User: The target is a bacterial cupin domain-containing protein: MKIVRWDAAAHRFSPEKMQKVGLFSSERFFLDLYCLEPGQSQKPHAHDGSDKVYLVVEGRGRFRVAGEEQSLGAGEGVMAGAGDVHGIANDSEERLVVLTLMAPPPQ

The starting nanobody, numbered sequentially rather than by an antibody scheme, is: EVQLLESGGGEVQPGGSLRLSCAASGFTISDVFMHWYRQAPGKQREWVSTILPSGRAFYASSVKGRFTISRDNAKNTLYLQMSSLRAEDTAVYYCAKKIDIFDDDEDSFYWGQGTLVTVKP

Predicted complex (target, then binder):
């Protein structure tokens, strides 16, 4: 049985760019924490053969998926299906932590 | 049309002070994150400070306690008050605004032309 802790002690931040903290991975998926200081972002992109799920753990951010934008806070989430252009931006004044699943992982 | 015009640079003795200004047009500075960056000779551009729409401010560790970012919303102007200046603060200073909040690449910012600050030995 593989167990991880993903509380505040696992969060990593850098003033230079958003950070990704690996929690679980297999041939079928990965599960990471994305940690964004205010003003940080992940550029919009797409995965032709993969779904990506964002679940907000802490803070509030703006999510762009398939041409739509929505601000999401803790307890809210969104999925980008295969081929959907998606991005995330921390346009808030507080740290943003997002549990991020992608299945299957990129090659 | 977005324009950013920096001014207030010059030569100063160590321990001295300067106030930089950035006159903004084409947008309202209190609606967005506004930034100061600097570039020393032969170095990459580095982040200095950010002011949020609420007025909260953030600073690089190298300048915290010595520099103060602020703005005058009526003049649509951003400021950087620099004090206790050191030789390592010598650089061209730029004010900046993101073009797209989803893109952190330098080519996705509006930049001013810069103002030179020289701290004499």

All structures and effects here are computed rather than measured, with each outcome reflecting how a model rates the predicted interface.

What does L52->R/D100->E do to the binder?

Model: It is predicted to be severely damaging. In the starting design, L52 in CDR2 rests against target E93, and D100 in CDR3 forms a salt bridge with target R64. The variant has no reliable pose, so its contacts cannot show which substitution is responsible.

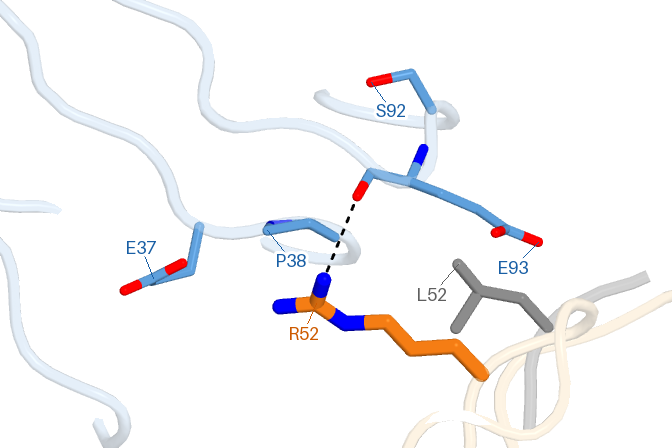
L52->R is shown near target P38 and E93, with the old side chain gray, the new one orange and target residues blue. Here and below, any dashes link polar atoms that lie close in one sampled model; only those that persist from model to model count as bonds in the text.

User: What about S54->Y/F102->T?

Model: This pair is also predicted to be highly damaging. S54 in CDR2 hydrogen-bonds to target E93 through both backbone and side chain, while F102 in CDR3 lies against a broad target patch including P44, R64 and I88. No dependable pose remains. Crowding at 54 or loss of the ring at 102 could each contribute.

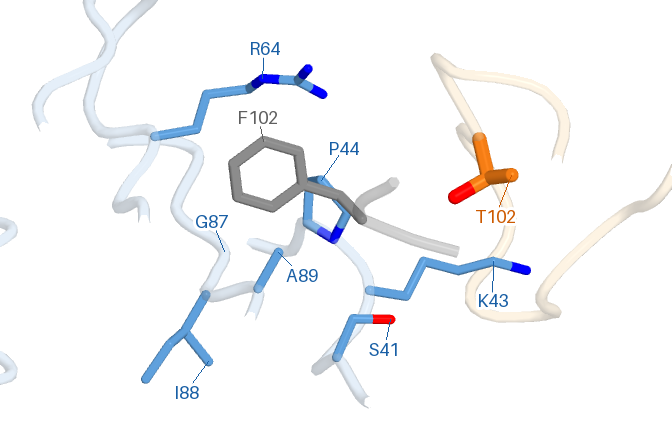
F102->T is overlaid on the earlier pose, beside target P44, R64 and I88.

User: And P53->K in CDR2?

Model: That is predicted to be advantageous. P53 has no consistent target contact, whereas K53 makes a backbone hydrogen bond to target E93. Replacing proline frees a backbone NH and relaxes the loop's geometry, which may matter more than the added charge. This becomes the best design so far.

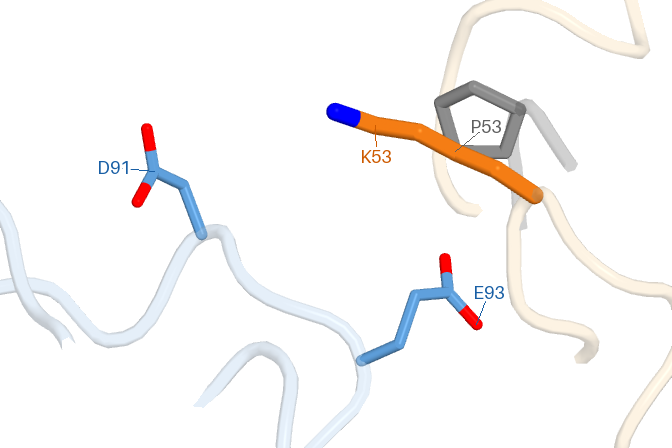
P53->K is shown with target D91 and E93.

User: With K53 kept, how does F102->S fare?

Model: It is predicted to be severely damaging. The phenylalanine contacts target P44, R62, F63, R64, E69, G87, I88 and A89, mostly strand residues, and its backbone hydrogen-bonds to target S41. With serine, the binder cannot be placed reliably. A small polar group probably leaves too much of that surface uncovered.

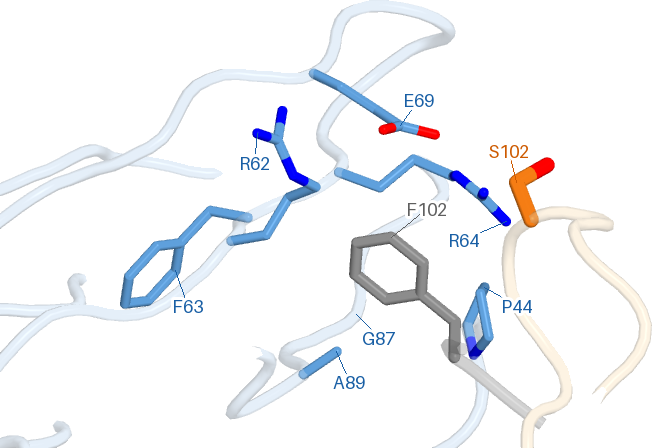
F102->S is overlaid on the earlier pose, near target R62, F63 and R64.

User: What happens next door with I101->P?

Model: The substitution is predicted to be tolerated, with little change. I101 sits against target A89 and D91, while proline only grazes target S41, R62 and A89. Close packing here seems less important than at 102. The best design so far keeps isoleucine.

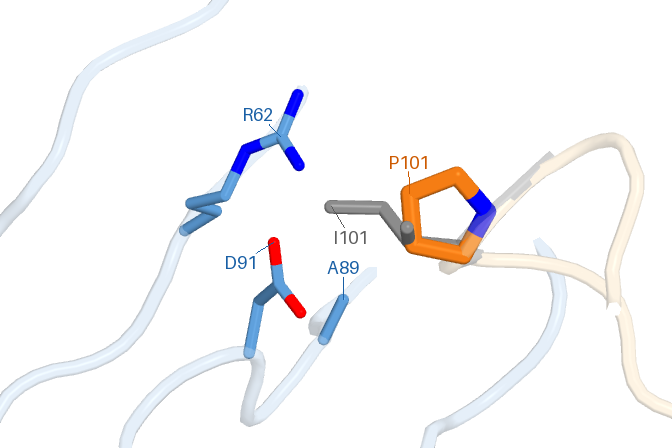
I101->P is shown with target R62, A89 and D91.

User: And F102->T by itself?

Model: Alone, it is predicted to be highly damaging. The phenylalanine's broad contact gives way to an uncertain pose, as with serine. Threonine's extra methyl group apparently cannot stand in for a ring. This substitution could account for the earlier paired result, leaving the effect of S54->Y unknown.

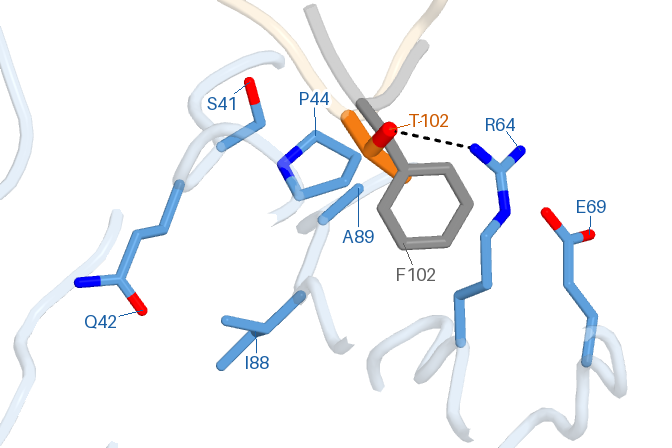
F102->T is shown with target S41, P44, R64 and I88.

User: How about F33->W/L52->K?

Model: Together they are predicted to be severely damaging. F33 in CDR1 lies against target P38, G39 and D91, and L52 against target P38 and E93. The variant enlarges one side chain and charges the other on the same patch, but it yields no trustworthy pose to separate their effects.

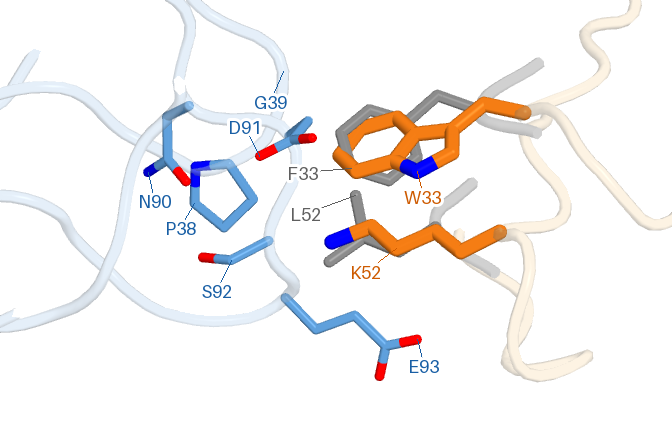
F33->W/L52->K is shown near target P38, G39, D91 and E93.

User: What does R56->K do in CDR2?

Model: It is predicted to be tolerated, leaving the design about level. R56 hydrogen-bonds to the backbone of target E93, which the shorter lysine scarcely reaches. Binder D105 also loses its packing against target K43. Neither contact appears essential, and R56 stays.

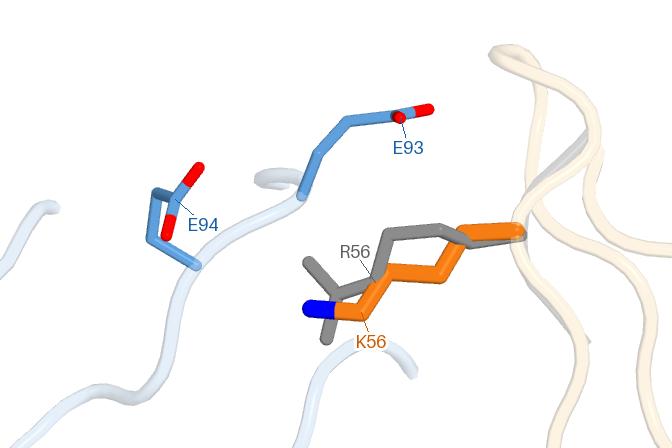
R56->K is shown beside target E93 and E94.

User: And F58->L/K98->R?

Model: This variant is predicted to be advantageous. In CDR2, leucine touches target P38 as phenylalanine does. In CDR3, arginine keeps lysine's hydrogen bonds to target S41 and the backbone of target G39, while binder D104 loses a hydrogen bond to that serine. These contacts do not explain the gain, and neither substitution can be credited alone. Both enter the best design so far.

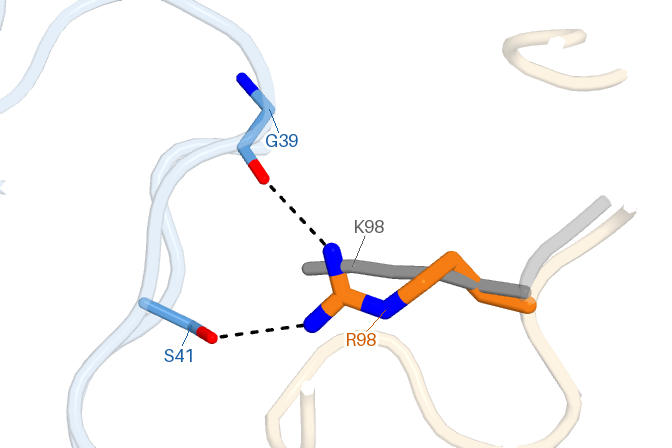
K98->R is shown with target G39 and S41.

User: What comes of R56->Y/Y59->Q?

Model: The pair is predicted to be damaging and is not kept. Tyrosine at 56 loses the hydrogen bond to the target's E93 backbone and finds no lasting replacement. Position 59, also in CDR2, only brushes target P15 with either residue. The lost bond is the visible difference, but the tolerated lysine at 56 suggests it is not the whole explanation.

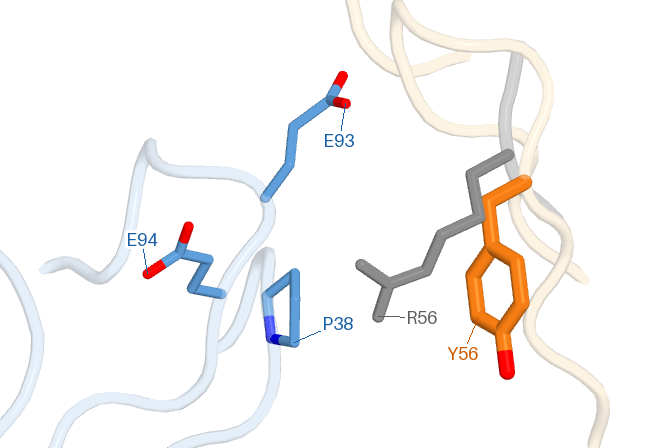
R56->Y is shown near target P38, E93 and E94.

User: How does F33->L/R56->G compare?

Model: It is predicted to be strongly damaging. Where F33 covers target P38, G39 and D91, leucine just skims G39, and glycine at 56 gives up the bond to target E93. Binder L52 also loses contact with target P38, as does framework W47 with target E16. Smaller side chains may loosen this whole side of the interface, though their separate contributions are unknown.

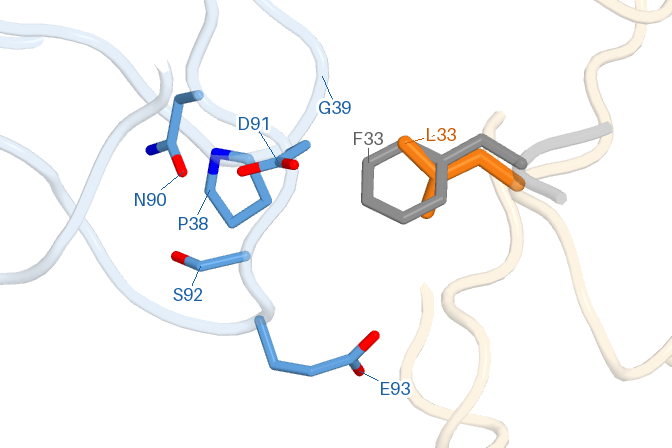
F33->L is shown with target P38, G39 and D91.

User: What about L52->F?

Model: That substitution is predicted to be damaging. Phenylalanine meets target P38 and E93 just as leucine does, but the surrounding contacts change. Binder K53 and R56 gain salt bridges to target D91 and E93 respectively, and binder F33 reaches target S92. Meanwhile, K53 loses its backbone bond to target E93, and binder W47 comes away from target P15 and E16. The larger ring may shift the binder at a cost the new salt bridges do not repay, so L52 stays.

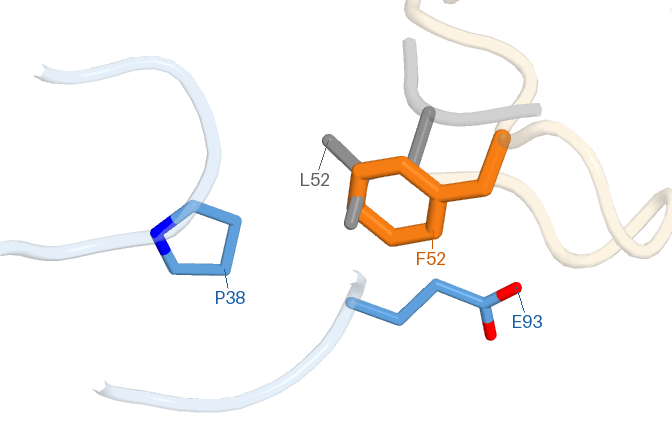
L52->F is shown beside target P38 and E93.

User: And F102->Y?

Model: It is predicted to be severely damaging. Tyrosine retains the backbone bond to target S41 and most of the packing, though not that with target F63. It even adds a hydrogen bond to target E69 and a backbone bond with target K43. The contacts do not readily explain so large a drop, although the hydroxyl may be costly to bury or may alter how the ring sits.

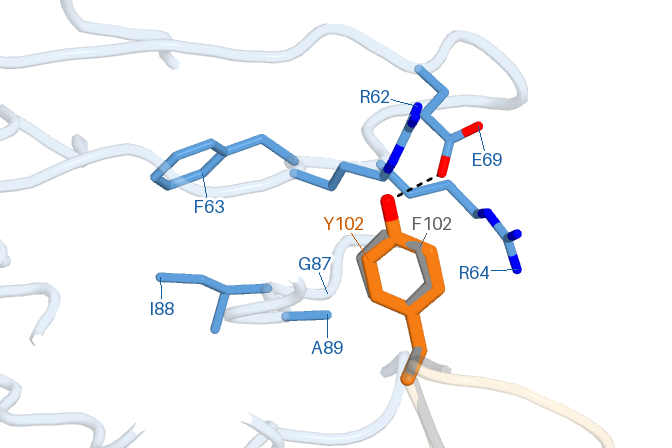
F102->Y is shown with target F63, R64, E69 and I88.

User: What does D103->S/D104->N do in CDR3?

Model: The pair is predicted to be advantageous. D103 rests against target K43, whereas serine only lightly touches target S41 and K43. D104 grazes target S41, and asparagine has no stable contact. Elsewhere, binder I101 gains packing against target R62, binder R98 loses its bond to target S41, and binder D105 loses packing against target K43. Removing two charges from an acidic stretch may ease repulsion within the loop or the cost of shedding water. Both substitutions join the best design so far.

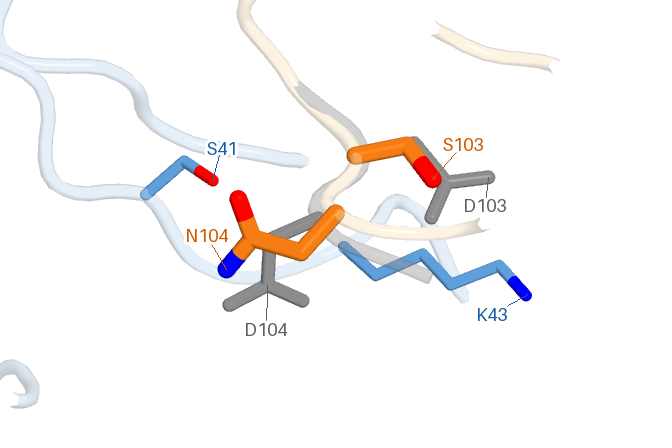
D103->S/D104->N is shown near target S41 and K43.

User: On that background, how does R56->L fare?

Model: Leucine is predicted to be tolerated, with essentially no change. It gives up the hydrogen bond to the target's E93 backbone and makes no persistent contact, again suggesting that this bond is dispensable. The best design so far retains R56.

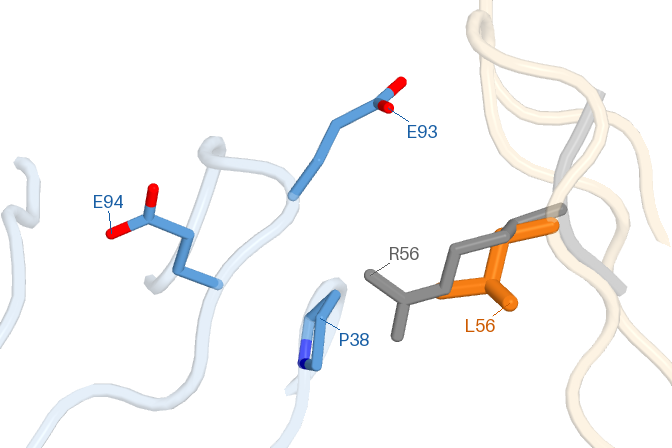
R56->L is shown with target P38, E93 and E94.

User: And F33->W/K53->T?

Model: This combination is predicted to be tolerated, ranking about the same, and is not carried forward. Tryptophan keeps the contacts with target P38 and G39 and adds target D91 and S92. Threonine only brushes target E93, without lysine's backbone bond. Binder L52 loses contact with target P38, and binder D100 loses its salt bridge to target R64. Gains and losses may cancel. Since W33 can be accommodated, L52->K looks the likelier problem in the earlier pair, although the backgrounds differ.

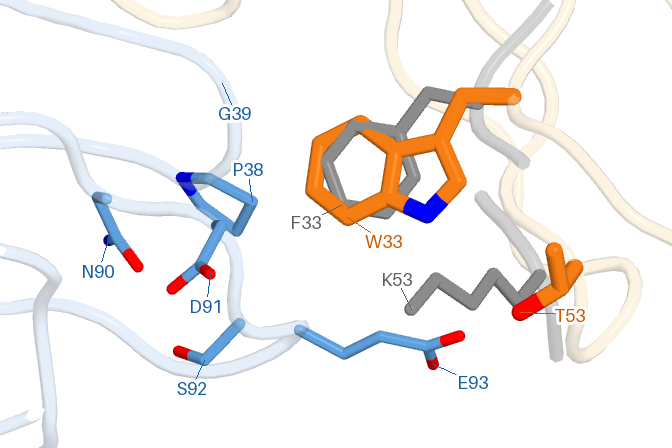
F33->W/K53->T is shown near target P38, D91, S92 and E93.

User: What about R56->N/I101->R?

Model: That variant is predicted to be highly damaging. Asparagine loses the bond to the target's E93 backbone. Arginine at 101 keeps isoleucine's contacts with target R62, A89 and D91 and adds a salt bridge to D91, but it also brings its positive charge close to R62. Repulsion is a plausible cause, given that position 56 can lose its bond harmlessly, but neither substitution is tested alone.

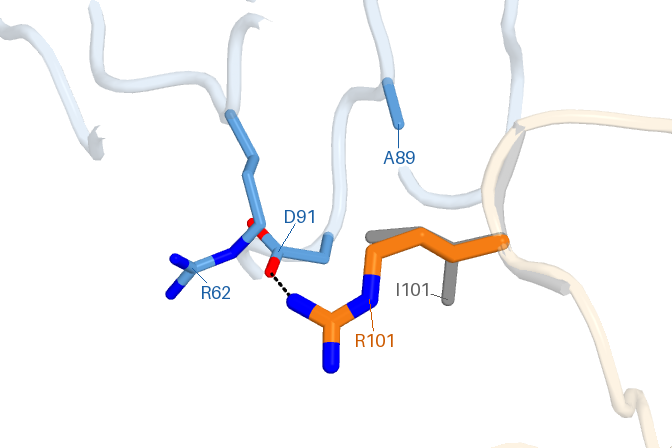
I101->R is shown with target R62, A89 and D91.

User: Which design ranks best overall?

Model: The one carrying P53->K/F58->L/K98->R/D103->S/D104->N ranks far above the start and has a confidently predicted interface. Its sequence is: EVQLLESGGGEVQPGGSLRLSCAASGFTISDVFMHWYRQAPGKQREWVSTILKSGRALYASSVKGRFTISRDNAKNTLYLQMSSLRAEDTAVYYCAKRIDIFSNDEDSFYWGQGTLVTVKP

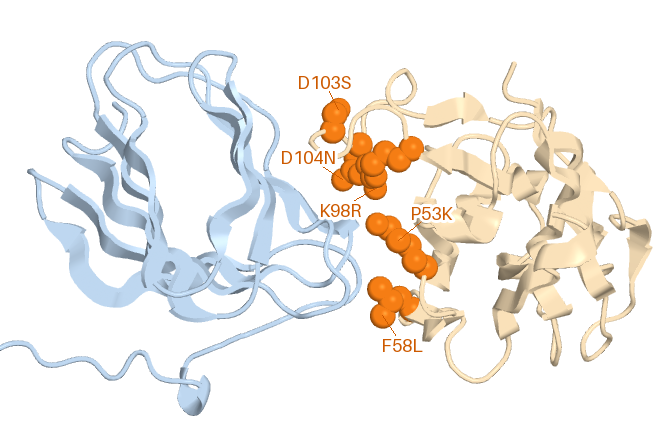
The final complex is shown with the target pale blue, the binder pale orange and the side chains that differ from the start as orange spheres.

User: What does this target want from a binder?

Model: Above all, the predictions favor phenylalanine at binder position 102, covering the target strands around R62 to R64 and G87 to A89. Serine, threonine and even tyrosine fare far worse. In the best design, binder D100 and D105 flank it with salt bridges to target R64 and K43, while neutral polar residues are preferred, as a pair, at 103 and 104. Position 101 accepts isoleucine or proline, but a positive charge there, beside target R62, looks risky.

Around target P38, G39 and E93, the predictions favor an aromatic residue at binder position 33, leucine at 52 and lysine over proline at 53, with the backbones of K53 and S54 bonding to target E93. Binder L58 and R98 are favored together. Framework W47 extends the interface to target P15 and E16, and framework S61 hydrogen-bonds to the latter. Binder position 56 accepts lysine or leucine, although pairs containing tyrosine, glycine or asparagine there do poorly.

The predictions argue against extra bulk at 52 and, less certainly, against a positive charge there or a smaller side chain at 33. They also caution against trading a well-fitting hydrophobic side chain for extra hydrogen bonds or salt bridges.